Student: The target is a PASTA domain-containing protein from Streptomyces: MRKGPILTLATVIALLALSQHAGKQTAELPDLHGMTLRRAQLTAREAGFRQLAGEDALGRHRVPLAGTHWTVCSQQPPPARHGITTLVTVRVVKTNERCPNPLTVGR

The starting binder is an antibody Fv, numbered sequentially along each chain: VH: QVQLVQSGAEVKKPGASVKVSCKAFGYTFNDYPMHWVRQAPGQGLEWVGWIDDGDGTTNYAQKFQGRVTMTRDTSISTAYMELSRLRSDDTAVYYCAREVVFEGGDYAMDYWGQGTMVTVSS VL: DIQMTQSPSSVSASVGDRVTIACRASQSIGNDLNWYQQRPGKAPQLLIYAASNLHSGVPSRFSGSGSGTDFTLTINSLQPEDFATYYCQQNLDWPYTFGGGTKLEIK

How does it sit on the target?

Tutor: All structures and outcomes here are computed predictions, not measurements. In the middle of the site, VH Trp50, Glu99 and Tyr107 join VL Trp94 and Tyr96 around the target's loop residues Thr68 and His69. On one side, VH Asp106 and VL Asp32 pair with Arg38 on a target helix, and VL Asp93 pairs with neighbouring Arg39. On the other, CDR-H2 meets target Lys94 and Asn96. This design is our first baseline.

Student: With VL N91L, would the binder hold the target more firmly?

Tutor: No, it is predicted to hold about as firmly, so the baseline stays. This CDR-L3 residue hydrogen-bonds to target Thr68 through its backbone, and leucine keeps that bond.

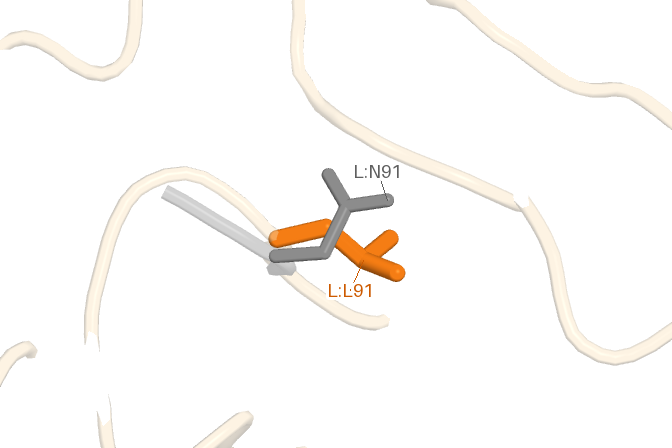
VL N91L, with the old side chain gray and the new one orange; target residues, blue in close-ups, are too distant to appear here. The close-ups each come from a single predicted structure, whose polar contacts are dashed; only those that persist from model to model count as bonds in the text.

Student: Could VL W94H cost the binder some of its grip?

Tutor: No, the predicted grip tightens greatly, and this becomes the baseline. In CDR-L3, tryptophan rests against target Thr68 and His69 and bonds to the Thr68 backbone. Histidine gives up those Thr68 contacts but both touches and hydrogen-bonds to His69. VH Asp52 and Thr57 also settle against target Lys94, and VH Tyr107 against Arg38. The smaller, polar ring may let the whole binder seat better.

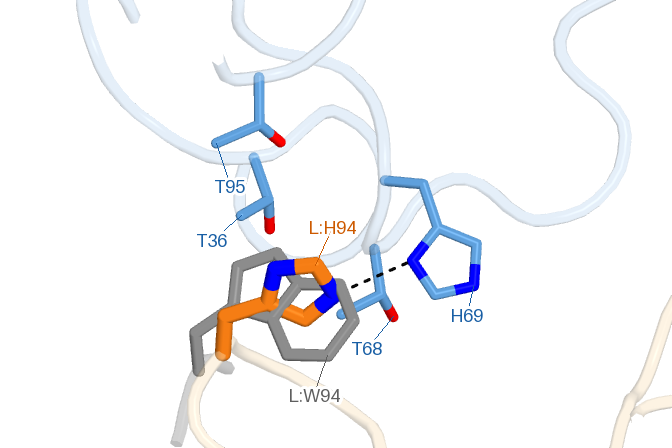
VL W94H with target Thr36, Thr68, His69 and Thr95.

Student: How would VH G54W + VH D55Q + VL H94Q change the interaction?

Tutor: It is expected to weaken sharply. In the baseline, VH Gly54 grazes target Lys94, while its CDR-H2 neighbour Asp55 pairs with that lysine but lies near the like-charged Glu97. The swaps add bulk and remove a charge there, and also take away the ring that meets target His69. No reliable placement emerges, and no single swap can be blamed.

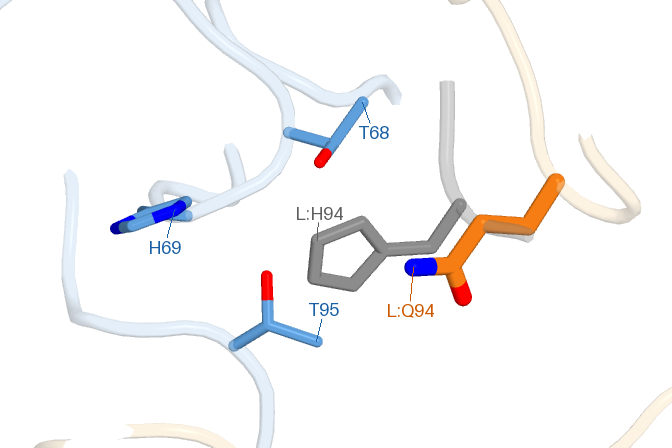
VL H94Q with target Thr68, His69 and Thr95.

Student: Is the VH H35T variant a stronger binder?

Tutor: No, it is predicted to be far weaker. His35 in CDR-H1 only brushes target His69, and threonine makes no lasting contact. VH Trp50 gains a hydrogen bond to His69, but VH Tyr107 loses its contact with target Arg38 and its bond to the Gly67 backbone. His35 may therefore support the binder residues around it.

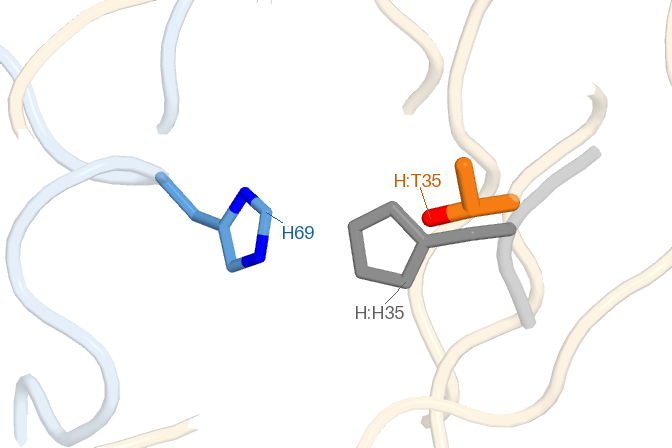
VH H35T with target His69.

Student: With VH G54S + VH T57F + VH V101Y, would the binder hold on more firmly?

Tutor: Yes, the modelled hold is firmer, and all three swaps join VL His94 in the baseline. In CDR-H2, Phe57 lies across target Lys94, Asn96 and Glu97, where threonine meets only Lys94. In CDR-H3, Tyr101 rests on target Leu65 and Ala66, which valine hardly reaches. Ser54, like glycine, just grazes Lys94, and VH Asp53 replaces Asp55 in a salt bridge to that lysine. The larger rings plausibly help by covering more surface, though the credit cannot be divided.

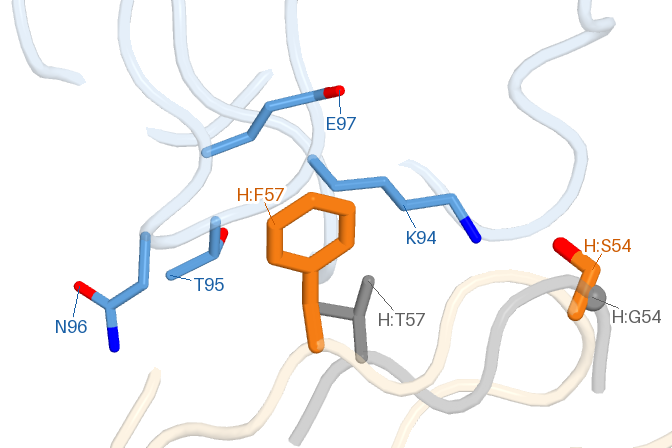
VH T57F + VH G54S with target Lys94, Thr95, Asn96 and Glu97.

Student: Could VH F57N + VH Y101I + VL G30D cost some grip?

Tutor: Yes, the predicted grip loosens greatly. The rings covering the target's Lys94 and Leu65 patches both go, and CDR-L1 gains a charge where glycine skims the nonpolar target Leu42. Any of these could hurt, but the variant's placement is too uncertain to tell.

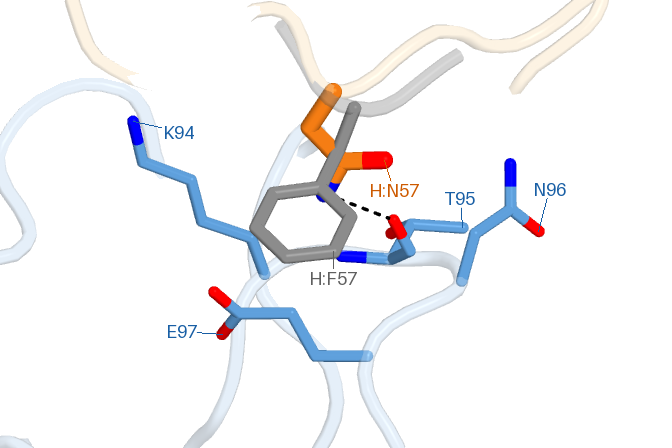
VH F57N with target Lys94, Thr95, Asn96 and Glu97.

Student: How would VH Y101F change the interaction?

Tutor: By prediction, it likely wouldn't, so Tyr101 stays. Phenylalanine covers target Leu65 and Ala66 as tyrosine does, suggesting that this nonpolar patch has little use for the hydroxyl.

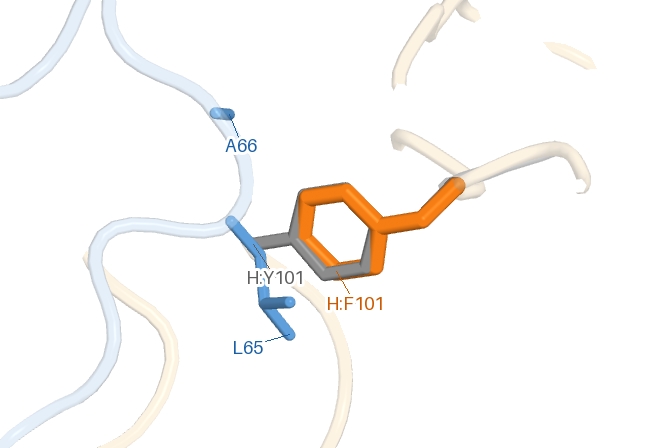
VH Y101F with target Leu65 and Ala66.

Student: Is the VL Y96V variant a stronger binder?

Tutor: No, its computed binding is much weaker. Tyr96 in CDR-L3 leans on target Thr68 and His69, and valine seems too short to keep in touch. CDR-H3 picks up contacts with target Arg38 and His69, but CDR-H2 loses some with Lys94 and Asn96, so the effect appears to spread across the interface.

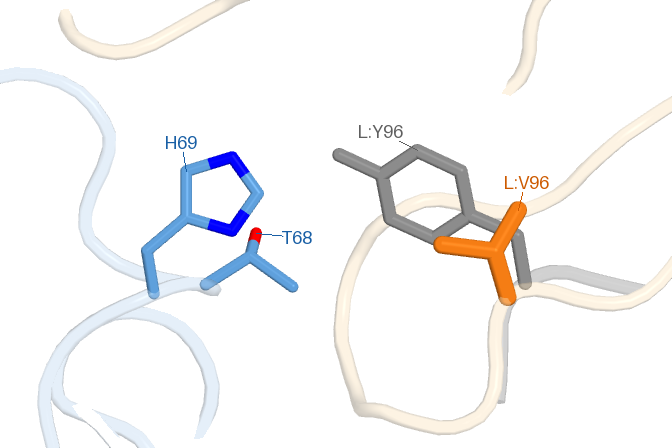
VL Y96V with target Thr68 and His69.

Student: Would VH E99S give a firmer hold?

Tutor: No, the predicted hold is far less firm. Glu99 in CDR-H3 hydrogen-bonds to target His69. Serine is uncharged and probably too short to replace it, although there is no dependable bound structure to confirm that.

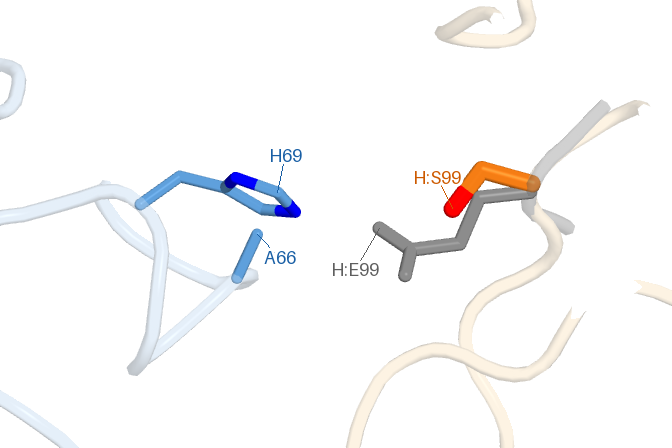
VH E99S with target Ala66 and His69.

Student: Could VL D93G cost the binder some grip?

Tutor: Yes, the modelled grip loosens severely, leaving no clear binding position. Asp93 in CDR-L3 forms a salt bridge with target Arg39 and a hydrogen bond with Thr36. Glycine has no side chain for such work and may also make the loop floppier.

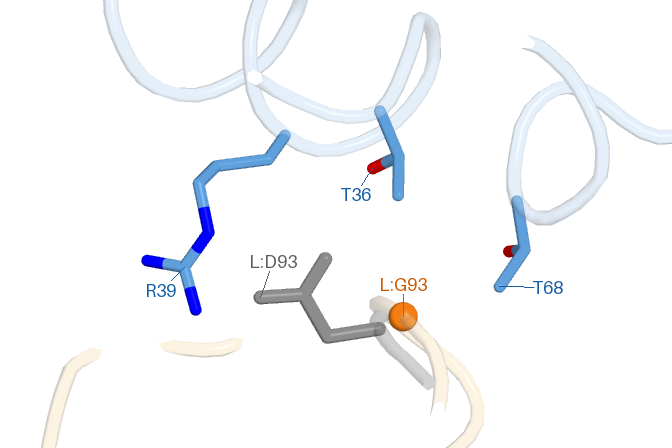
VL D93G, laid onto the earlier design's pose, with target Thr36, Arg39 and Thr68.

Student: How would VH W50H + VH T58H + VH Y107Q change the interaction?

Tutor: It is predicted to weaken greatly. In CDR-H2, His50 still touches target His69, and His58 keeps the backbone bond to Asn96. In CDR-H3, Tyr107 nestles against target Arg38, Ala66 and Thr68 and hydrogen-bonds to Gly67 and Thr68, whereas glutamine sustains none of this. Contacts around target Lys94 also shift, and VL gains some with Thr68. Losing the tyrosine is the likeliest cause, but that swap is never tested alone.

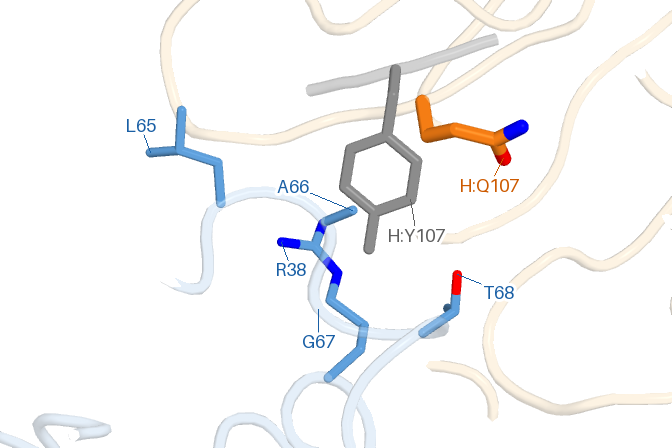
VH Y107Q with target Arg38, Leu65, Ala66, Gly67 and Thr68.

Student: Is VH F57S + VL G30D + VL H94P a stronger binder?

Tutor: No, it is expected to be much weaker. Serine lacks the ring that covers target Lys94, Asn96 and Glu97, aspartate brings charge near Leu42, and proline cannot reproduce histidine's bond to His69. Without a trustworthy placement, these remain possible causes only.

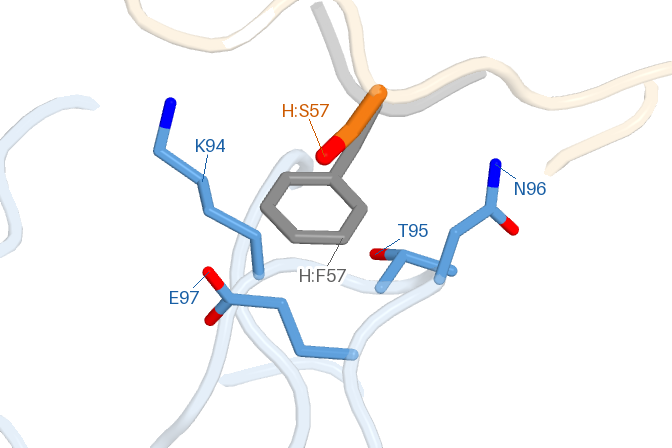
VH F57S with target Lys94, Thr95, Asn96 and Glu97.

Student: With VL L92V, would the binder hold on more firmly?

Tutor: No, the computed hold is about the same, and Leu92 stays in CDR-L3. Valine still sits against target Arg38, Arg39 and Leu42, keeping the backbone bond to Thr36 but not the one to Thr68. VH loses contacts with Arg38, including the Asp106 salt bridge, while CDR-L1 rearranges its contacts with Arg39. The helix seems to accept either branched, nonpolar side chain.

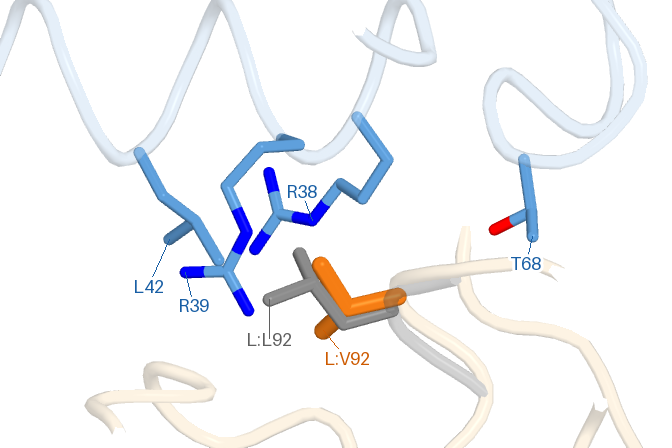
VL L92V with target Arg38, Arg39, Leu42 and Thr68.

Student: Could VL N91M cost some grip?

Tutor: Yes, the predicted grip loosens a great deal. The backbone bond to target Thr68 survives, but CDR-H2 contacts shift: VH Asp55 replaces Asp53 in pairing with target Lys94, and VH Thr58 loses its bond to Asn96. Since leucine is tolerated here in the starting design, the local contacts don't explain this loss.

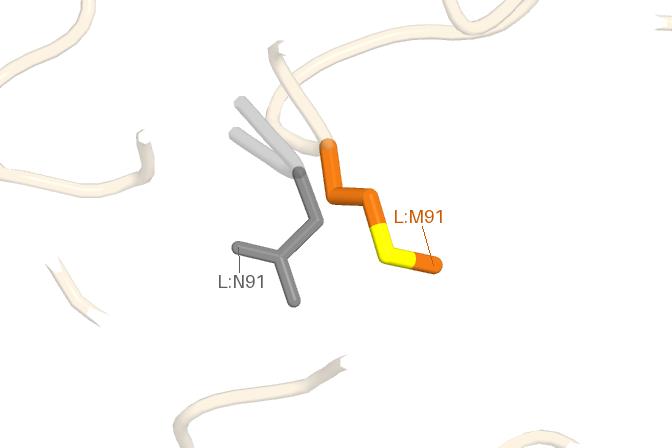
VL N91M, with no target residue near enough to draw.

Student: How would VH G105Y change the interaction?

Tutor: The prediction is that it would weaken it. Gly105 in CDR-H3 skims target Arg38 and Leu65. Tyrosine gains a backbone bond to Arg38, but VH Tyr107, while newly touching target His69, loses its contact with Arg38 and its bonds to the Gly67 and Thr68 backbone. Glycine may allow the loop shape that seats Tyr107.

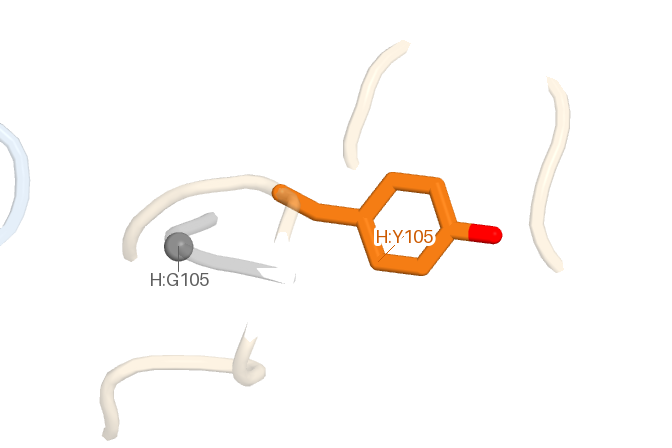
VH G105Y, with the old binder laid onto the new pose and no target residue near enough to draw.

Student: Which design comes out best overall?

Tutor: The one carrying VL W94H + VH G54S + VH T57F + VH V101Y, which has a confidently modelled interface and is predicted to bind far better than the start: VH: QVQLVQSGAEVKKPGASVKVSCKAFGYTFNDYPMHWVRQAPGQGLEWVGWIDDSDGFTNYAQKFQGRVTMTRDTSISTAYMELSRLRSDDTAVYYCAREVYFEGGDYAMDYWGQGTMVTVSS VL: DIQMTQSPSSVSASVGDRVTIACRASQSIGNDLNWYQQRPGKAPQLLIYAASNLHSGVPSRFSGSGSGTDFTLTINSLQPEDFATYYCQQNLDHPYTFGGGTKLEIK

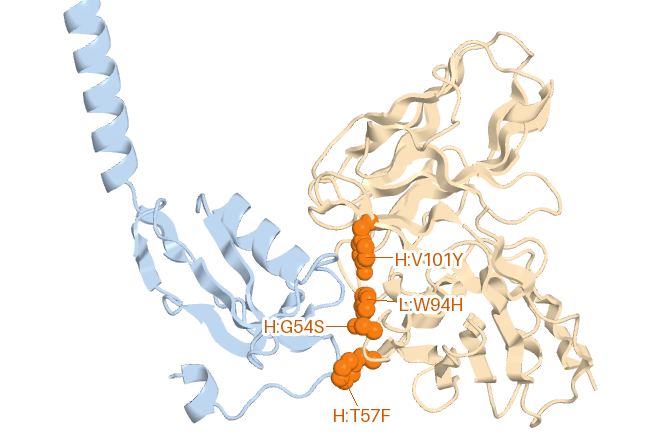
The whole final complex, with the target pale blue, the binder pale orange and the side chains that differ from the start as orange spheres.

Student: What does this target want from a binder?

Tutor: Around target Thr68 and His69, the predictions favor histidine over tryptophan at VL 94, tyrosine at VL 96, glutamate at VH 99 and probably tyrosine at VH 107. Facing the target's helix arginines, they favor acidic residues, most clearly VL Asp93, beside leucine or valine at VL 92. Near target Lys94, the best design offers CDR-H2 aspartates and VH Phe57, while target Leu65 and Ala66 accept tyrosine or phenylalanine at VH 101. The gain from those rings is seen only in combination with each other and VH Ser54.

The predictions disfavor shortening VL Tyr96, VH Glu99 or VL Asp93, and placing methionine at VL 91. They also favor keeping VH His35 and Gly105, which hardly meet the target but seem to position the residues that do.